Designing a minibinder against a Nocardioides GNAT superfamily N-acetyltransferase

This site on a GNAT superfamily N-acetyltransferase from Nocardioides poses a mixed chemical problem. An exposed strand edge offers backbone hydrogen bonds, while the helices beside it present nonpolar side chains bordered by polar groups and arginines. All structures and binding outcomes here are computed predictions, and none has been measured experimentally.

Target sequence: MDAMVVRNLRPGDEQAVAALVASCSEECLRDRFFGVVADPVARLAAQVREAVWEGCATAAFGYGDVMVALAVGLPDRSGTTWDLGLLVCDEWQGVGVGTLLLHRLVSEAESAGALPVALVEAANARARRLARRLHRSRRGCSLRVEIA

Starting binder: MEKIYYIIYIIKADGRPIVIVIEDDEIASANFPREVEDLREDLEDEDAEVLHAPVTAEDDEEAIEKAEEIYEEYRKARR

Structure prediction before any mutation:
């Protein structure tokens, strides 16, 4: 039996993103960032540092408290929308953890009075299916999906 | 101090069962039924069974232990 703990992140948890990035394929990282970035660890850590104070970051931790999935919601300048990002390591894709983390972020954005927005590439069929399911299942909530 | 945890079990016919442990908070308690429904829909094509149970525990490790015990009782009851 494989176990995961899901929780919101706290200041200092940005240090855990290195393990998540190390467990991701280049394709997985490219899908998350819409291309290649020079330092994905630094970029995710910076997003988490901002999100723990200004938005929300929530993650799944597997054996040994190793981060295996991360969802980050960051407000725009006005605070009226949150940009959502999701990274799930390759081993744990397709088991529902991404859906759960995004659900939690959508709920946090609604509680903050913000519209959650996910930017999805047209070629990423898996991300599009997830976004459509979340939009369909949440009454009174608008998850805005933008196709790049 | 004892806390409430929500446990989700994801049981696929050809895979190892997965246990997801969530500590209760305002967001979890308000949204948990909808989260379970969404997981069932997300996993519909996978022939996965999604079960859930609350537990009380002092920490995540105890919550995982209790979640495993509940799953083993469930398995015995089906056989």
């Amino acid at each position: 039996m494989d176990a995961m703990v899901v929780r919101n992140l706290r200041p200092g948890d940005e240090q855990a993103v290195a393990a998540l990035v190390a467990s991701c394929s280049e394709e997985c990282l490219r899908d998350r960032f819409f291309g290649v970035v020079a330092d994905p660890v630094a970029r995710l850590a910076a997003q988490v540092r901002e999100a723990v104070w200004e938005g929300c970051a929530t993650a799944a931790f597997g054996y040994g408290d190793v981060m295996v999935a991360l969802a980050v919601g960051l407000p725009d300048r006005s605070g009226t929308t949150w940009d959502l990002g999701l990274l799930v390591c390759d081993e744990w894709q397709g088991v529902g953890v991404g859906t759960l983390l995004l659900h939690r972020l959508v709920s946090e954005a609604e509680s903050a009075g913000a519209l959650p927005v996910a930017l999805v590439e047209a070629a990423n069929a898996r991300a599009r299916r997830l976004a459509r399911r979340l939009h369909r299942s949440r009454r009174g909530c608008s998850l805005r999906v933008e196709i790049a | 101090m004892e806390k409430i945890y929500y446990i989700i079990y994801i049981i696929k016919a050809d895979g190892r069962p997965i246990v997801i442990v969530i500590e209760d908070d305002e967001i979890a308690s308000a949204n948990f039924p909808r989260e379970v429904e969404d997981l069932r829909e997300d996993l519909e094509d996978e022939d996965a069974e999604v079960l859930h149970a609350p537990v009380t525990a002092e920490d995540d490790e105890e919550a995982i232990e209790k979640a495993e015990e509940i799953y083993e009782e469930y398995r015995k009851a089906r056989r």

The binder's second strand pairs with target Asp2, Met4 and Val6. Its first helix lies across target Leu100 and His103, and its second covers target Met1, Ala3 and Val5. Each mutant of the binder is made from, and compared with, the best design so far.

1. Val19Tyr with Asp38Val ranks about level with the start, which is kept. Tyr19 retains valine's strand pairing and its contacts with target Met1 and Ala3. On the first helix, Val38 gives up hydrogen bonds to target His103 and Ser137 but adds packing against Thr99, possibly an even trade.

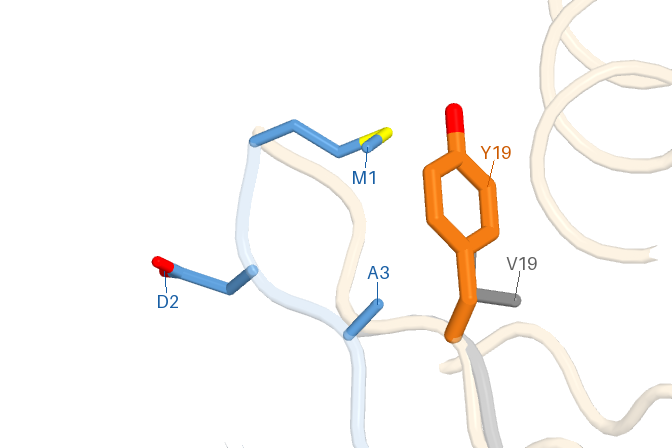
Val19Tyr beside target Met1, Asp2 and Ala3, with the old side chain gray, the new one orange and target residues blue. Each close-up shows one of several predicted models, with close polar atoms joined by dashes; the description keeps to bonds found in a majority of the models.

2. Glu35Tyr with Leu43Ile leaves predicted binding essentially unchanged and is set aside. The helix tyrosine meets target Leu100 and His103, as glutamate does, and the loop isoleucine takes leucine's place against target Val95. Neither reaches a new partner.

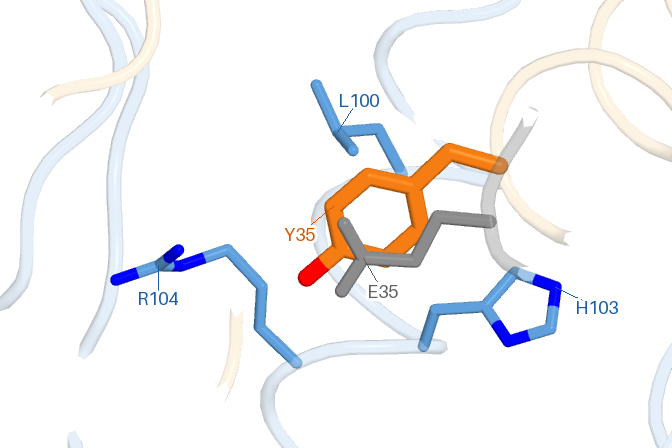
Glu35Tyr beside target Leu100, His103 and Arg104.

3. Val19Ala with Asp38Asn is predicted to bind more tightly, and both mutations are carried forward. Ala19 keeps the strand pairing but draws back from target Ala3. Asn38 rests against target His103 without aspartate's hydrogen bonds, while binder Asp42 gains a bond to that histidine and loses one to target Thr99. Removing a nearby negative charge may help Asp42 settle, but neither mutation is tested alone.

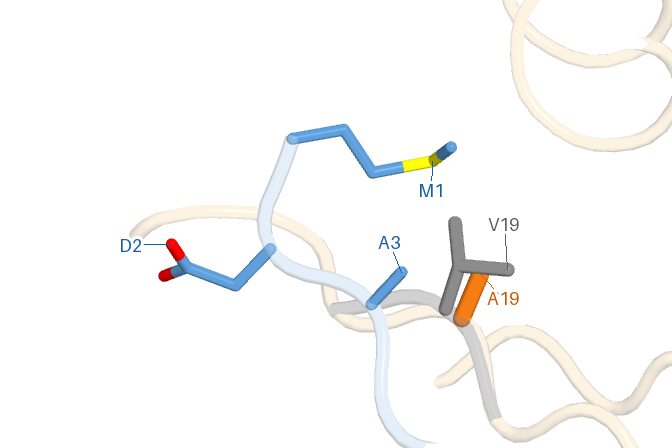
Val19Ala beside target Met1, Asp2 and Ala3.

4. Asn38Pro with Leu43Arg ranks lower than the new best. Proline adds contacts with target Leu134 and Ser137, but it lacks an amide hydrogen and probably strains the helix. Arg43 finds no stable partner and brings positive charge toward an arginine-rich surface.

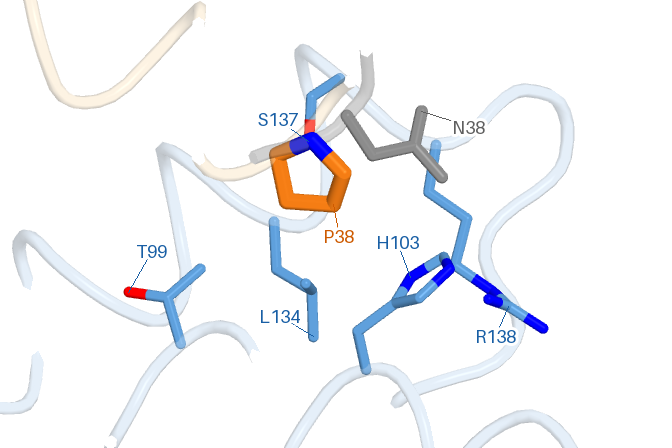
Asn38Pro beside target His103, Leu134 and Ser137.

5. Arg16Val with Asn38Thr is predicted to bind more weakly. On the binder's second strand, Val16 exchanges a salt bridge to target Asp2 for contact with Met1. Thr38 shifts from target His103 to Thr99 and Ser137, and binder Asp42 loses its bond to that histidine. Either polar loss could matter.

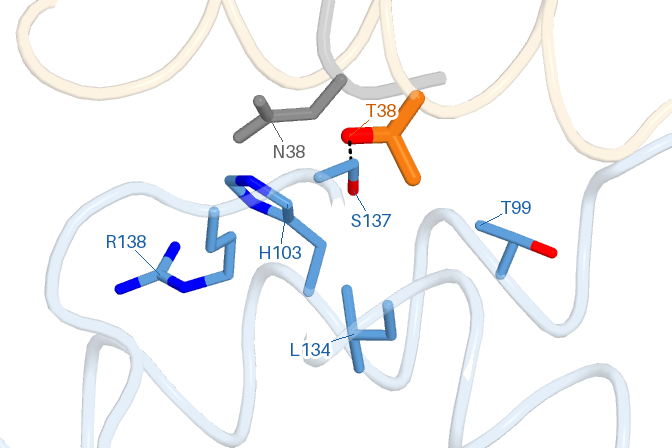
Asn38Thr beside target Thr99, His103 and Ser137.

6. Glu35Met with Leu39Lys ranks far lower. Met35 lies against target Arg104, while Lys39 replaces leucine's packing against target Gly96 and Thr99 with hydrogen bonds. Those bonds may not repay the cost of taking a charged amine out of water.

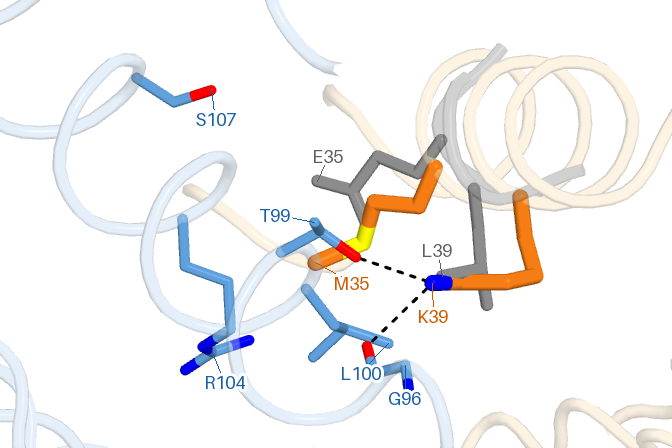
Leu39Lys and Glu35Met beside target Gly96, Thr99 and Arg104.

7. Ala19Glu with Glu44Ile is predicted to bind much more weakly. The binder cannot be placed reliably, so there are no new contacts to interpret. Plausible causes are the charge added to the pairing strand and the removal of the loop carboxylate that bridges to target Arg129.

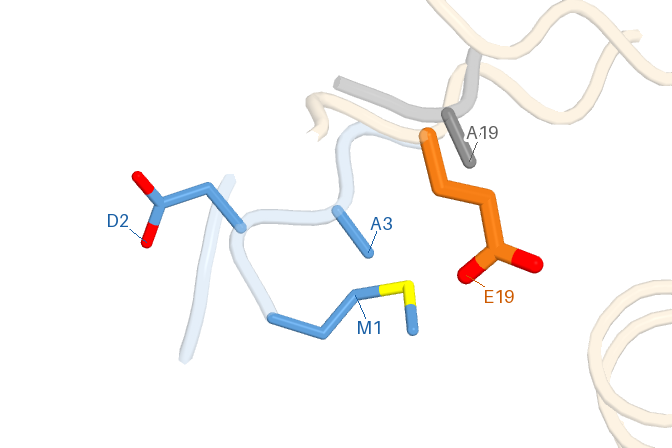
Ala19Glu with target Met1, Asp2 and Ala3.

8. Asn38Thr with Ile64Leu ranks lower. Threonine leaves target His103 and only grazes Thr99 and Arg133, while Leu64, on the binder's second helix, moves from target Ala3 to Val5. Binder Asp42 loses its bonds to target His103 and Ser137. Both Thr38 mutants lose that histidine bond, suggesting that threonine unsettles this polar cluster.

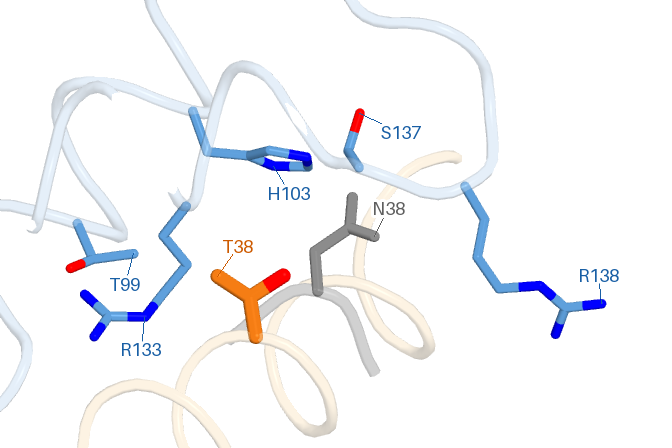
Asn38Thr beside target Thr99, His103 and Arg133.

9. Ile10Phe with Ile18Arg is predicted to bind far more weakly. Phe10, on the binder's first strand, gains contact with target Val95. Arg18 hydrogen-bonds to the backbone of target Glu91, but sets a charge beside target Trp92 and Val95, a patch that probably suits isoleucine better. Binder Asp42 again loses its histidine and serine bonds.

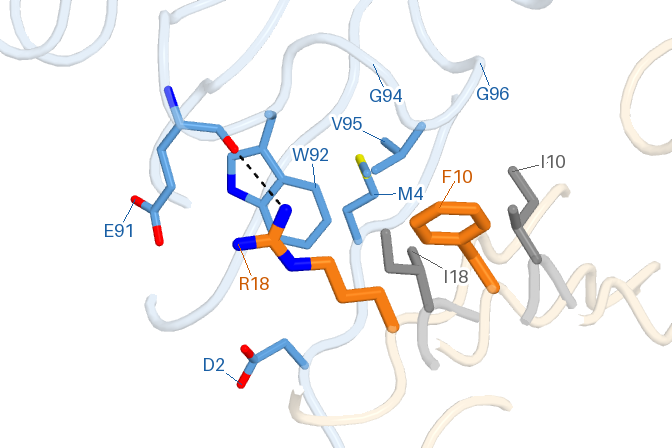
Ile18Arg and Ile10Phe beside target Glu91, Trp92 and Val95.

10. Pro17Ala with Glu44Lys ranks about the same and is not retained. Ala17 preserves the contact with target Met1 and the backbone bond to Asp2. Lys44 forfeits the salt bridge to target Arg129, which suggests that this bridge is dispensable.

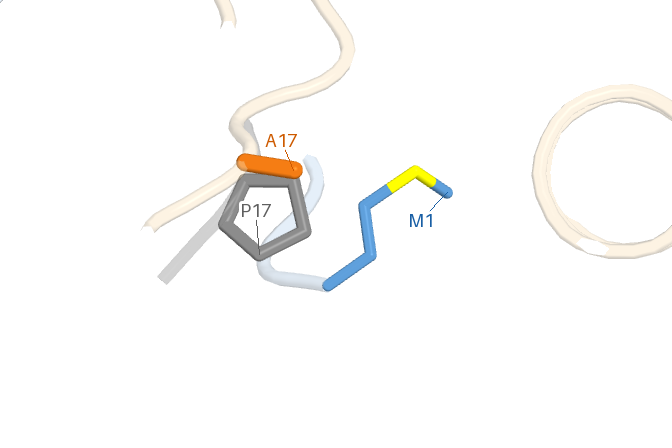
Pro17Ala beside target Met1.

11. Ala19Glu with Glu68Ser ranks much lower. Glu19 keeps the strand pairing and touches target Met1 and Ala3, while Ser68 on the binder's second helix lets go of that methionine. Both Glu19 mutants fall sharply, so a carboxylate seems poorly suited to these nonpolar neighbors and nearby target Asp2.

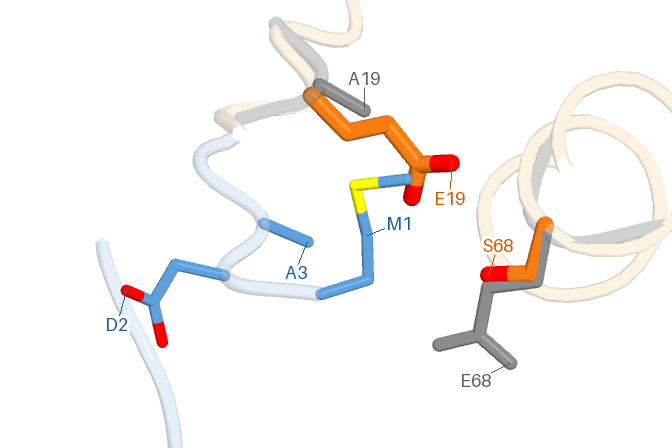
Ala19Glu and Glu68Ser beside target Met1, Asp2 and Ala3.

12. Ile27Val with Glu68Tyr is predicted to bind more weakly. On the first helix, the shorter valine keeps target Glu108 but no longer reaches Ser107. Tyr68 adds a hydrogen bond to the backbone of target Met1, apparently too little compensation, as binder Asp25 also loses its salt bridge to target Arg104.

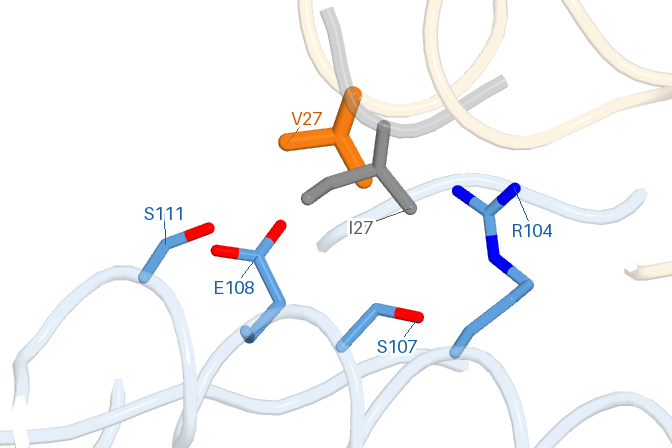
Ile27Val beside target Arg104, Ser107 and Glu108.

13. Lys12Tyr with Glu44Asp ranks lower. The first-strand tyrosine packs against target Val95 and bonds to its backbone, where lysine hardly reaches. Asp44 moves the loop's salt bridge from target Arg129 to Arg133. These contacts do not explain the decline.

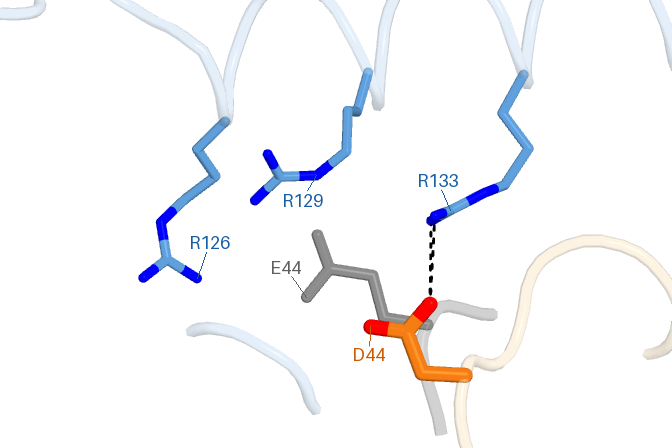
Glu44Asp beside target Arg126, Arg129 and Arg133.

14. Ile18His with Asp42Asn is predicted to bind more weakly. His18 still meets target Trp92 and Val95 and adds Asp2, but is more polar than isoleucine. Asn42 keeps only target Arg133, losing the Thr99 contact and the His103 and Ser137 bonds. Either mutation could be responsible.

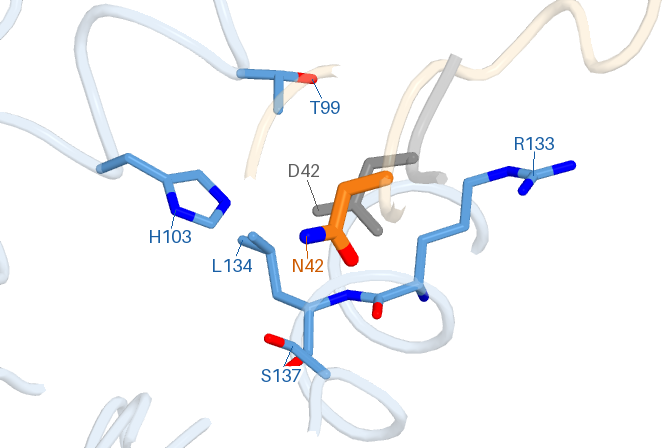
Asp42Asn beside target Thr99, His103, Arg133 and Ser137.

15. Glu23Tyr with Asn31Ile ranks lower. Both positions, on the second strand and first helix respectively, only skim the target before and after. The cost may be indirect, since binder Asp25 loses target Arg104 and binder Ile27 loses target Ser107.

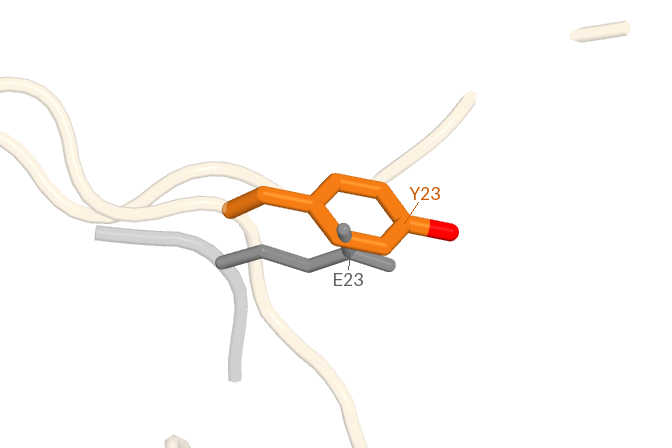
Glu23Tyr, with no target residue near enough to draw.

16. Val21Tyr with Tyr71Phe ranks far lower. Tyr21 keeps its strand pairing and spreads from target Val5 onto Ala3, which binder Ile64 no longer touches, so the ring may crowd the second helix. On that helix, Phe71 preserves tyrosine's contact with target Met1.

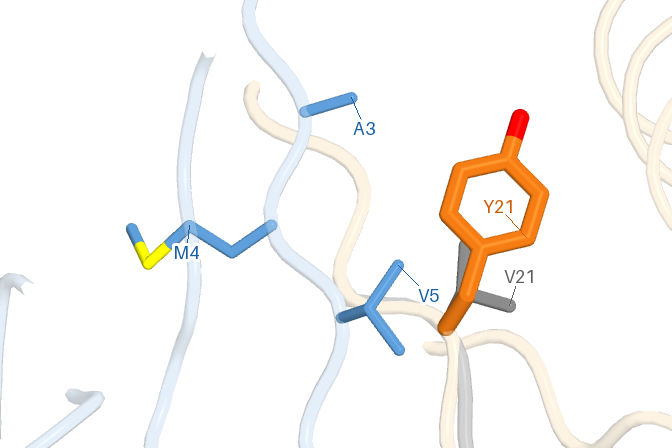
Val21Tyr beside target Ala3, Met4 and Val5.

17. Glu35Trp with Tyr71Phe is predicted to bind more tightly and becomes the best design so far. Where glutamate only brushes target Arg104, tryptophan covers Leu100, His103, Arg104 and Ser107 and hydrogen-bonds to the serine. The earlier tyrosine and methionine each reach only part of this surface. Phe71 again stays against target Met1, so the broad indole is the likelier source of the gain, though it is not tested alone.

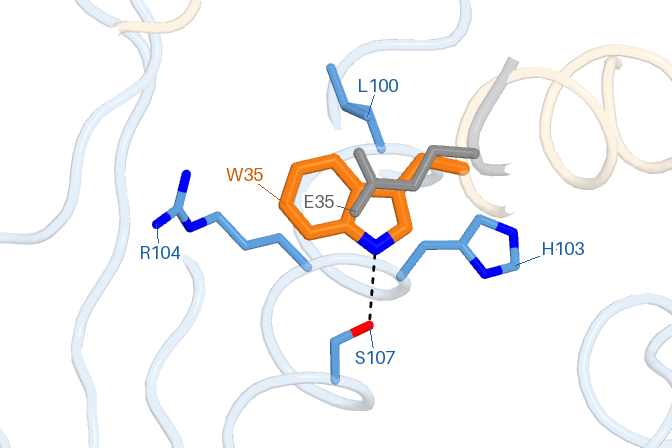
Glu35Trp beside target Leu100, His103, Arg104 and Ser107.

This mutant is the best overall, carrying Val19Ala, Glu35Trp, Asp38Asn and Tyr71Phe. It ranks far higher than the start, and its interface is predicted with confidence.

Final binder: MEKIYYIIYIIKADGRPIAIVIEDDEIASANFPRWVENLREDLEDEDAEVLHAPVTAEDDEEAIEKAEEIFEEYRKARR

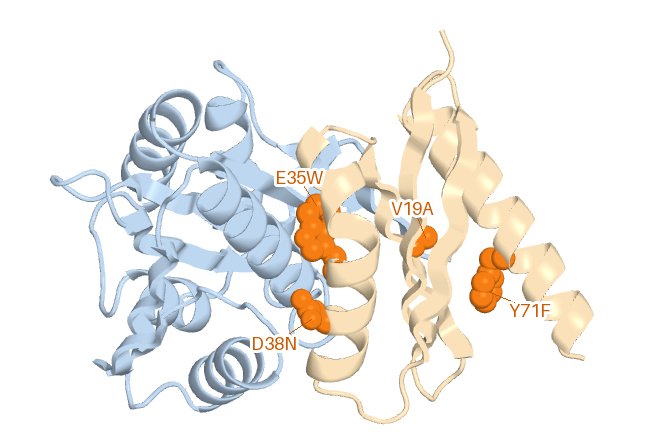
The final complex, with the target pale blue, the binder pale orange and side chains that differ from the start as orange spheres.

Since the mutations come in pairs, preferences at single positions are inferences. The predictions favor a binder strand that pairs with the target's edge through positions 17, 19 and 21, with nonpolar Ile18 against target Trp92 and Val95, an uncharged residue such as alanine at 19, and a compact valine at 21. On the binder's first helix they favor isoleucine at 27, tryptophan at 35 to span the target helix, asparagine at 38, leucine at 39, and aspartate at 42 to bond with target His103 and Ser137. They disfavor charge at binder positions 18, 19 and 39, a bulky ring at 21, and proline or threonine at 38.